# Side-chain replacements in a minibinder against ribosomal protein S13

The surface covered by the binder on its target, 30S ribosomal protein S13 from the Terrabacteria group, comprised a long helix near the N-terminus and neighbouring helices and loops. It was rich in lysine and arginine, interspersed with nonpolar side chains. The binder was a helical miniprotein of 76 residues.

Target sequence: MPLPKLTPEQKKKALMKAQKVRSERAKIRAEVKKGKITLDQLFKKSGDEVIGKMRVSYVLQSLPRIGKVRAAKIMYEIGIDENRRVQGLGVRQIEALKEHFAKK

Starting binder sequence: PLTDWEVSEMVDEHFDALLYMLGVGLSDKVENIILRRAKRLVKEGKLTNDDDVFMFVLKQSEYFDREKLKREGKIQ

In silico complex, binder last:
Amino acid sequence: MPLPKLTPEQKKKALMKAQKVRSERAKIRAEVKKGKITLDQLFKKSGDEVIGKMRVSYVLQSLPRIGKVRAAKIMYEIGIDENRRVQGLGVRQIEALKEHFAKK
Amino acid sequence: PLTDWEVSEMVDEHFDALLYMLGVGLSDKVENIILRRAKRLVKEGKLTNDDDVFMFVLKQSEYFDREKLKREGKIQ
Repeated sequence: MPLPKLTPEQKKKALMKAQKVRSERAKIRAEVKKGKITLDQLFKKSGDEVIGKMRVSYVLQSLPRIGKVRAAKIMYEIGIDENRRVQGLGVRQIEALKEHFAKK
Repeated sequence: PLTDWEVSEMVDEHFDALLYMLGVGLSDKVENIILRRAKRLVKEGKLTNDDDVFMFVLKQSEYFDREKLKREGKIQ
């Protein structure tokens, strides 16, 4: 019993939605990089459809001087899975992330 | 060649597309398994472009959705 087949119109509509979401996430990451959105503000919006599904690793990598290796180290030390989404963060993990970046 | 960042964004966009258009909702755990597998296949040169990644994600999503339905007794 396979999943329903996508018609060409459904596939086009799905790809348009995916492209719109990708663009919106890129704008959010740019604002994080510029300091216009703080991690605290972003994590408070974890219920947002677009923000909630963002990977924590790539949110952290949007911060200045935080690359793949440093983001992974921070997440490992706090106990956050490498593929964790913003919506999946617990209160303790959010506080730990905020505390980590408050110290610089 | 596709970077890990590009693969992650493509895979997540495809999960969103599948959910929006087909109602195929996968758990975060299953989505993470699929993402990890896609990254590995890209590094091995077995997935080289967006169409390859999309077809892989679609097939994996169908597999896990079928396994979920079997556990729930909705199919055999």

Every structure and effect described here was predicted, and none was measured. Each variant was compared with the baseline, the best design up to that point. The first baseline was the starting design, which had no reliable placement on the target.

## 1. Glutamate 31 to leucine

Glutamate 31, in the binder's second helix, was changed to leucine. No contacts could be assigned to the glutamate. The predicted effect was negative, and the baseline stood. The variant's position on the target was also uncertain, so contacts offered no explanation.

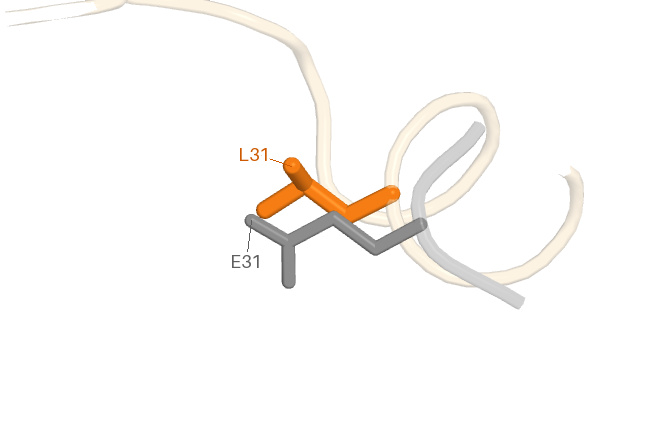
Glutamate 31 (gray) to leucine (orange), with the old binder overlaid on the new pose; target residues, otherwise blue, were too distant to draw. Here and below, any dashes link polar atoms that lie close in one sampled model; the text goes by what most predictions agree on, which may be fewer bonds.

## 2. Glutamate 31 to valine

The same glutamate, with no defined partner, was changed to the small, branched valine. This replacement had a negative predicted effect and was dropped. No dependable pose emerged. Valine's low preference for helices may have contributed, but the cause remained unclear.

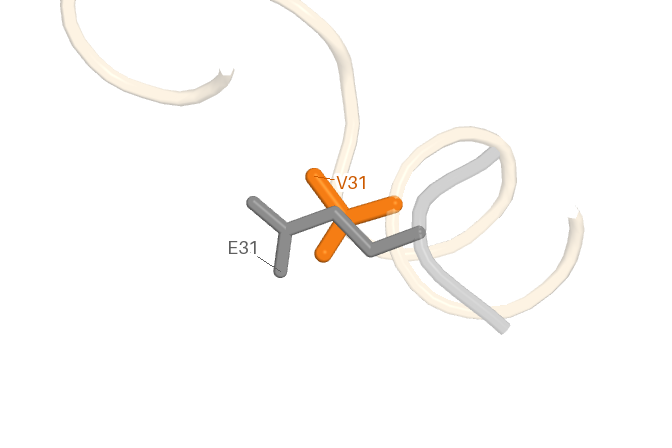
Glutamate 31 to valine, with the old binder overlaid on the new pose and no target residue near enough to draw.

## 3. Alanine 17 to aspartate

In the binder's first helix, alanine 17, whose contacts were unknown, was changed to aspartate. The effect was predicted to be negative. The binder still lacked a settled position, suggesting that added negative charge was not in itself enough for this basic target.

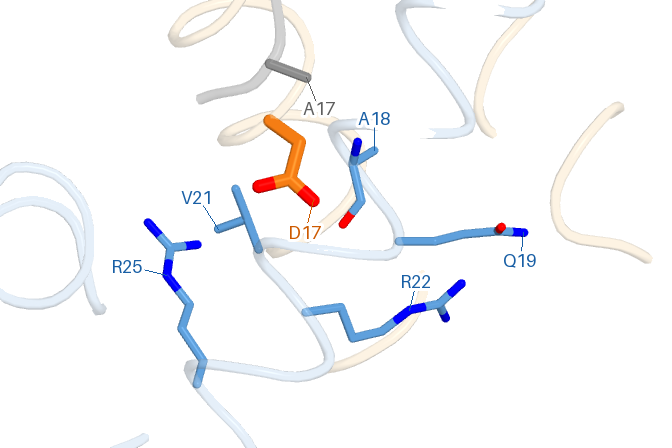
Alanine 17 to aspartate, overlaid in the new pose, with target Ala18, Gln19, Val21, Arg22 and Arg25.

## 4. Tryptophan 5 to leucine

Tryptophan 5, early in the first helix and without assignable contacts, was changed to leucine. The predicted effect was neutral, and tryptophan was retained. Leu5 rested against target Tyr58, a reasonable nonpolar pairing that brought no overall advantage.

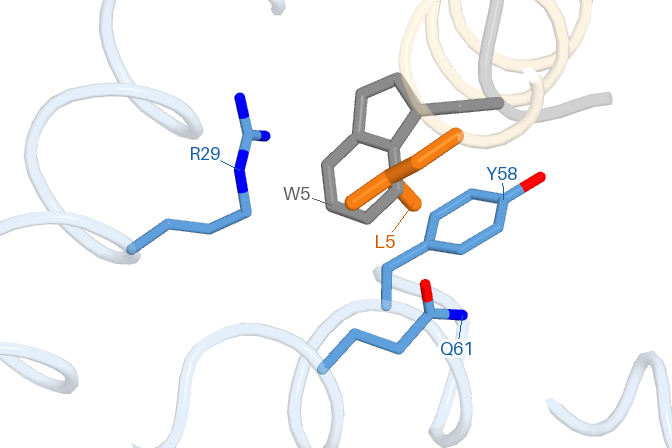
Tryptophan 5 to leucine, with target Arg29, Tyr58 and Gln61.

## 5. Aspartate 12 to glutamine

Changing aspartate 12 to glutamine removed a first-helix charge that had no established partner. A negative effect was predicted, leaving the baseline unchanged. The variant could not be placed reliably, so weaker attraction to the basic target was only a possible reason.

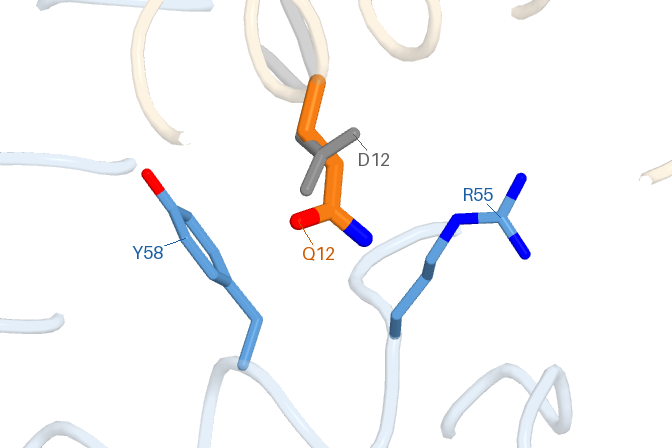
Aspartate 12 to glutamine, overlaid in the new pose, with target Arg55 and Tyr58.

## 6. Glutamate 31 to phenylalanine

Glutamate 31, still without defined contacts, was changed to phenylalanine. The predicted effect was strongly positive, and this variant became the baseline.

The binder now had a defined pose, with Phe31 lying against target Arg55. An aromatic face can associate with arginine's flat, charged guanidinium group through a cation–π interaction. Since leucine and valine had both been unfavourable here, the benefit probably came from the ring and not merely from losing a charge or adding nonpolar surface.

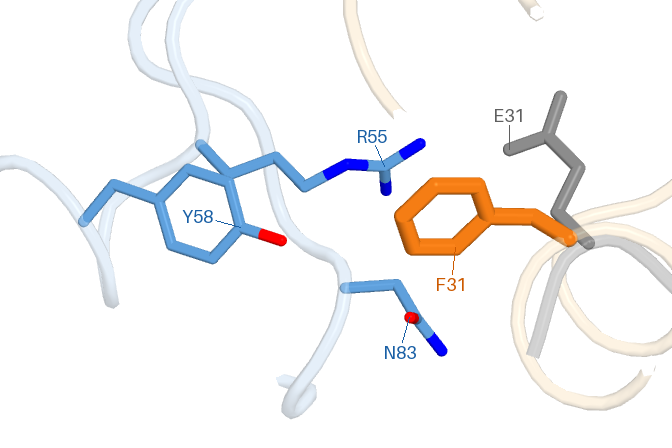
Glutamate 31 to phenylalanine, overlaid in the new pose, with target Arg55, Tyr58 and Asn83.

## 7. Aspartate 28 to leucine

Aspartate 28, one helical turn from binder Phe31, was changed to leucine. The aspartate had formed a salt bridge with target Arg55 and touched target Asn83, while lying near the like charge of target Asp81. The predicted effect was strongly negative, and aspartate stayed. The variant no longer had a reliable pose, suggesting that the salt bridge mattered more than any repulsion from Asp81.

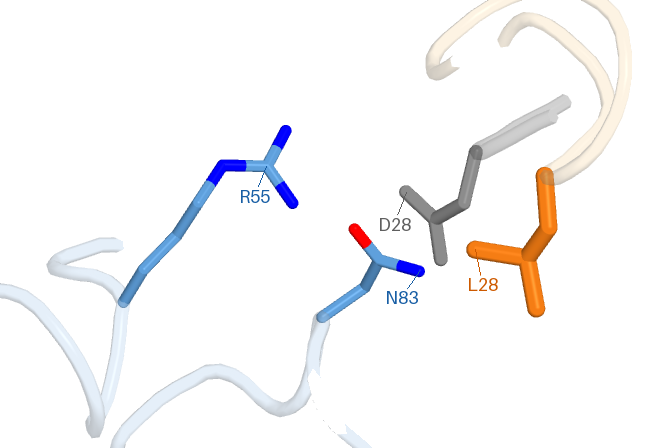
Aspartate 28 to leucine, overlaid in the earlier design's pose, with target Arg55 and Asn83.

## 8. Leucine 18 to tyrosine

Leucine 18 in the first helix, which only grazed target Leu6 and Ala14, was changed to tyrosine. A large negative effect was predicted, and the variant was set aside. Tyr18 kept just a marginal contact with Leu6. So small an interface change did not explain the result; the larger, more polar side chain may have disturbed the binder's own packing.

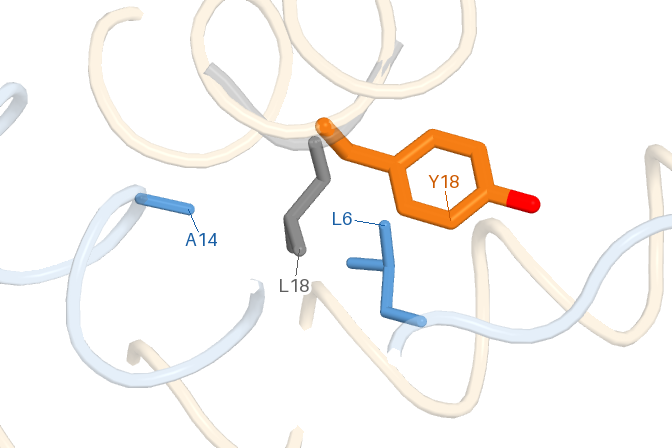
Leucine 18 to tyrosine, with target Leu6 and Ala14.

## 9. Tryptophan 5 to histidine

Tryptophan 5, which in this baseline lay against target Arg29, Tyr58 and Gln61, was changed to histidine. The predicted effect was negative, so tryptophan remained. His5 made only faint contact with Gln61. Its smaller, more polar ring probably covered this patch poorly.

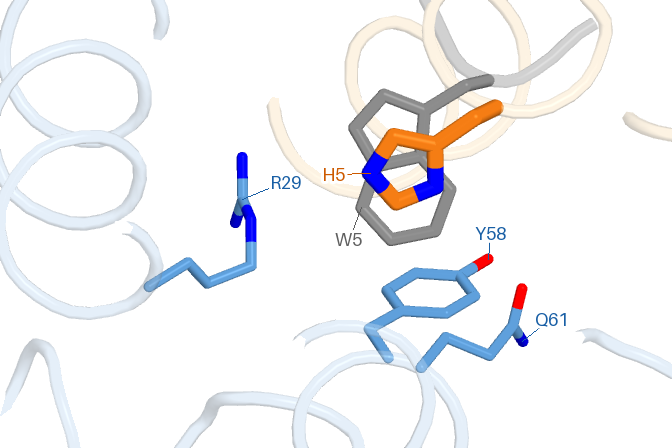
Tryptophan 5 to histidine, with target Arg29, Tyr58 and Gln61.

## 10. Aspartate 28 to threonine

Aspartate 28, paired with target Arg55 and adjacent to target Asp81 and Asn83, was changed to threonine. This replacement was rejected, with a strongly negative predicted effect. As with leucine, the pose became uncertain. A neutral hydroxyl group apparently could not stand in for the charged carboxylate.

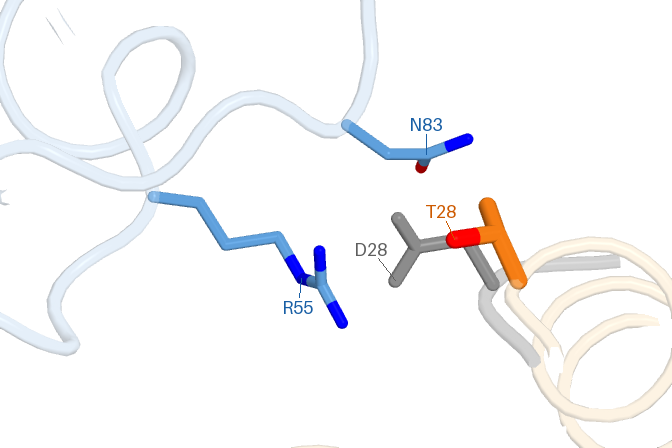
Aspartate 28 to threonine, with target Arg55 and Asn83.

## 11. Glutamate 13 to threonine

Glutamate 13, midway along the first helix, was changed to threonine. It had contacted target Ala18, Val21 and Arg22 and formed a salt bridge with target Arg25. The effect was predicted to be positive, and Thr13 joined Phe31 in the baseline.

Threonine kept the three packing contacts and exchanged the salt bridge for a hydrogen bond to Arg22. Elsewhere, binder Asn32 gained a hydrogen bond to target Glu82. The shorter side chain may have fitted better against the target helix, allowing a small adjustment across the interface.

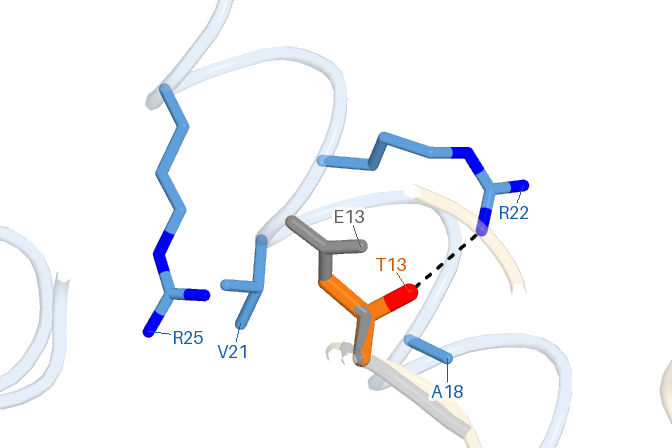
Glutamate 13 to threonine, with target Ala18, Val21, Arg22 and Arg25.

## 12. Aspartate 28 to leucine, alongside Thr13

Aspartate 28 to leucine was repeated on the new baseline, where the aspartate still bridged to target Arg55 beside target Asp81 and Asn83. The predicted effect was negative, and the baseline held.

This time a pose persisted, with Leu28 touching Asn83, but the salt bridge was gone. Binder Glu9, Asp12 and Asn32 also lost contacts with target Arg29, Tyr58 and Glu82, respectively. These scattered losses suggested that Asp28 helped orient the whole binder.

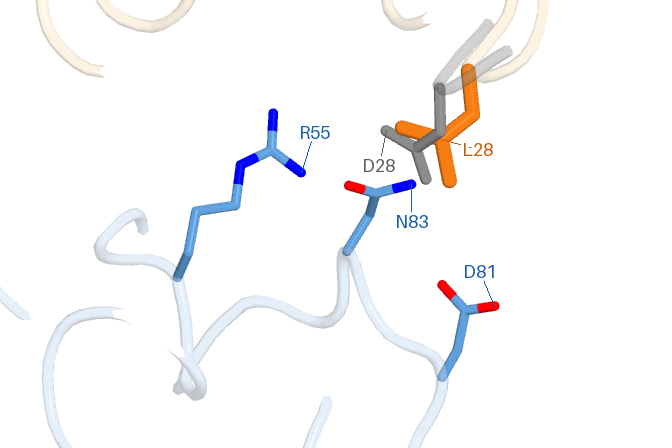
Aspartate 28 to leucine, with target Arg55, Asp81 and Asn83.

## 13. Tyrosine 20 to glutamate

Tyrosine 20, late in the first helix, had no consistent contact with the target and was changed to glutamate. A positive effect was predicted, and the replacement was carried forward.

Glu20 formed a salt bridge with target Lys17. Binder Ala17 gained contact with target Ala18, while packing was lost between binder Glu9 and target Arg29 and between binder Thr13 and target Val21. Giving an unengaged position a complementary charge probably outweighed those losses.

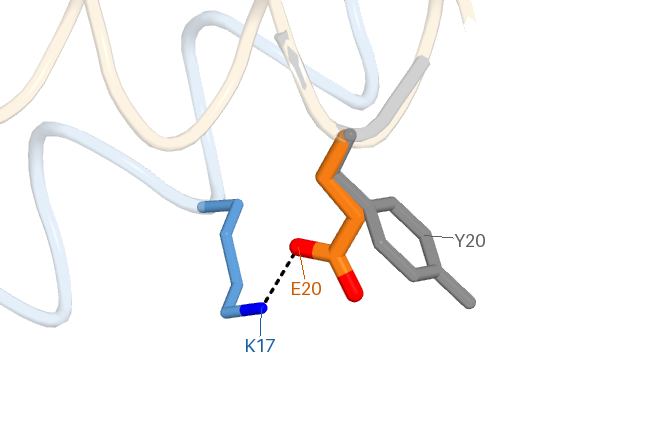
Tyrosine 20 to glutamate, with target Lys17.

## 14. Methionine 21 to glutamate

The next binder residue, methionine 21, lay against target Leu6, Gln10, Lys13 and Ala14 and was changed to glutamate. The prediction was essentially unchanged, and methionine was kept. Glu21 lost the Gln10 contact, retained the others and formed a salt bridge with Lys13. The new pairing may have been offset by the cost of placing a charge beside nonpolar residues.

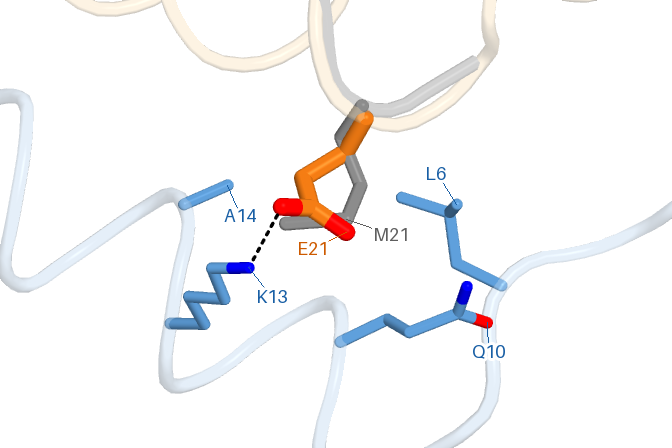
Methionine 21 to glutamate, with target Leu6, Gln10, Lys13 and Ala14.

## 15. Aspartate 50 to histidine

Aspartate 50 in the third helix, which made a hydrogen bond to target Gln19 and a salt bridge with target Arg22, was changed to histidine. The predicted effect was negative, and the replacement was not adopted.

His50 made neither interaction and scarcely reached Arg22. Binder Thr13 regained contact with target Val21 but lost its hydrogen bond to Arg22, and binder His14 lost contact with target Ala18. The aspartate probably held the arginine where Thr13 could also engage it.

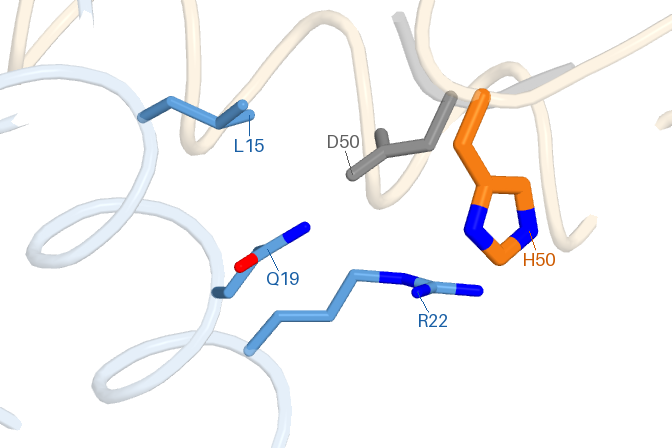
Aspartate 50 to histidine, with target Leu15, Gln19 and Arg22.

## 16. Methionine 10 to glycine

Methionine 10 in the first helix, which rested on target Arg22, was changed to glycine. Removing the side chain had a negative predicted effect, and the baseline stood. Gly10 hardly contacted the arginine. Lost packing was a likely cause, perhaps compounded by glycine's tendency to destabilise helices.

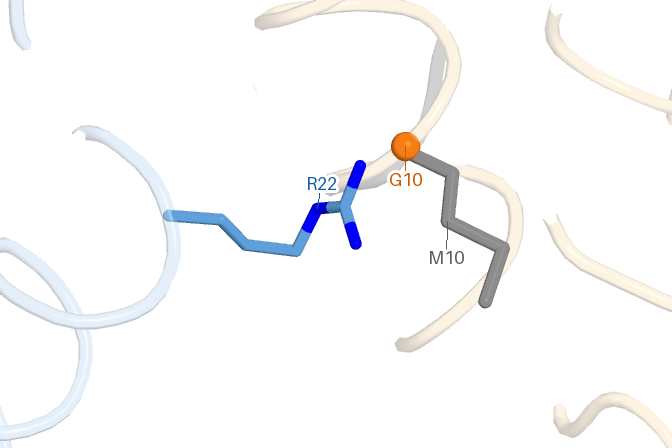
Methionine 10 to glycine, with target Arg22.

## 17. Methionine 10 to serine

The same methionine, packed against target Arg22, was changed to serine. Again the predicted effect was negative, and methionine stayed. Ser10 only brushed the arginine. Together with the glycine variant, this suggested a need for a longer side chain, although both replacements also favour helices less than methionine does.

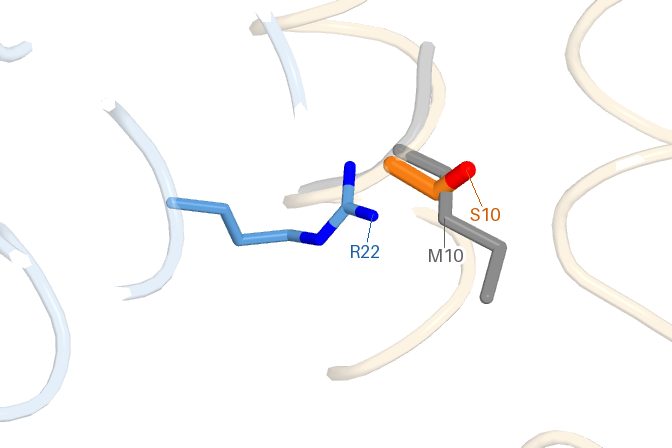
Methionine 10 to serine, with target Arg22.

## 18. Alanine 17 to glutamate

Binder alanine 17, now seated against target Ala14, Lys17 and Ala18, was changed to glutamate. The predicted effect was neutral, so alanine was retained.

Glu17 touched target Lys17 and Ala18 and formed a salt bridge with the lysine, while binder Glu20 lost its own. Binder Thr13 regained target Val21, and binder His14 lost target Ala18. The two glutamates apparently competed for one lysine, so the salt bridge merely moved.

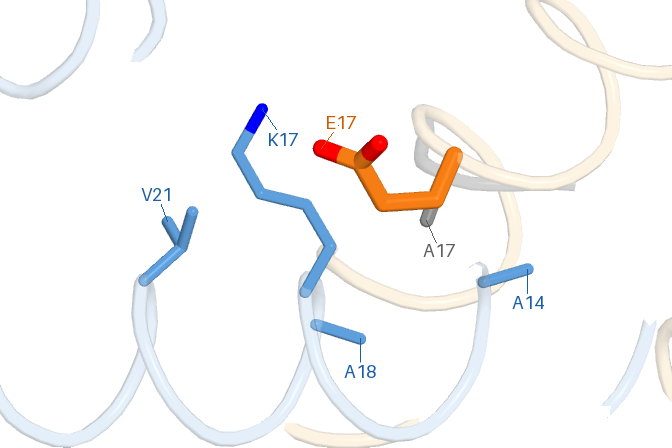
Alanine 17 to glutamate, with target Ala14, Lys17, Ala18 and Val21.

## 19. Tryptophan 5 to phenylalanine

Tryptophan 5, still against target Arg29, Tyr58 and Gln61, was changed to phenylalanine. No appreciable effect was predicted, and the baseline was kept. Phe5 preserved all three contacts; binder Ser8 gained packing with Tyr58, and binder Asp12 a salt bridge with target Arg85, without net benefit. Unlike histidine, a nonpolar ring seemed sufficient to cover this patch.

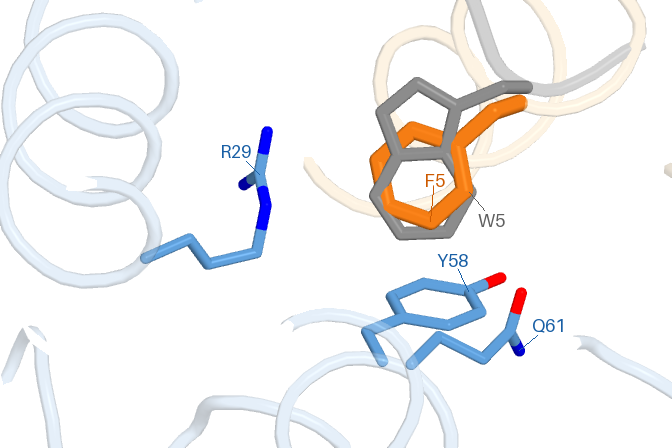
Tryptophan 5 to phenylalanine, with target Arg29, Tyr58 and Gln61.

## The final design

The best design carried three replacements: glutamate 13 to threonine, tyrosine 20 to glutamate and glutamate 31 to phenylalanine. Their combined predicted effect relative to the start was strongly positive, and the interface was modelled with confidence.

Final binder sequence: PLTDWEVSEMVDTHFDALLEMLGVGLSDKVFNIILRRAKRLVKEGKLTNDDDVFMFVLKQSEYFDREKLKREGKIQ

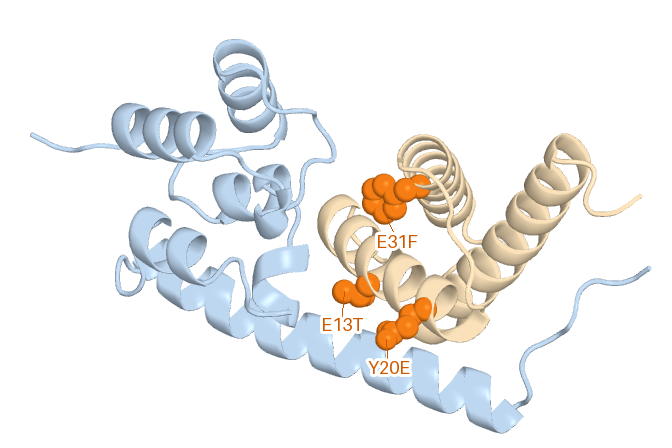
The final complex, with the target in pale blue, the binder in pale orange and side chains that differ from the start as orange spheres.

## What the predictions favoured against this target

The predictions favoured surrounding the target's arginines with both charge and packing. Target Arg55 was met by an aromatic ring at binder position 31 and by aspartates at 28 and 12, the latter also pairing with target Arg25. Target Arg22 was best served by aspartate at binder position 50, a long nonpolar side chain at 10 and a short hydrogen-bonding one at 13.

Toward the ends of the binder's first helix, the preferred residues were tryptophan or phenylalanine at 5, against target Tyr58, and glutamate at 20, opposite target Lys17. Binder Ala17, Met21, Leu22 and Phe54 covered the nonpolar patch formed by target Leu6, Ala14 and Leu15, although positions 22 and 54 were never varied.

The predictions argued against leucine or valine at binder position 31, removing the acids at 12, 28 or 50, very short side chains at 10, histidine at 5 and tyrosine at 18. Despite the target's basic surface, more negative charge was not a general remedy: acids at 17 and 21 brought no gain, and threonine surpassed glutamate at 13. An added acid was favoured where it gave an unengaged position a basic partner of its own.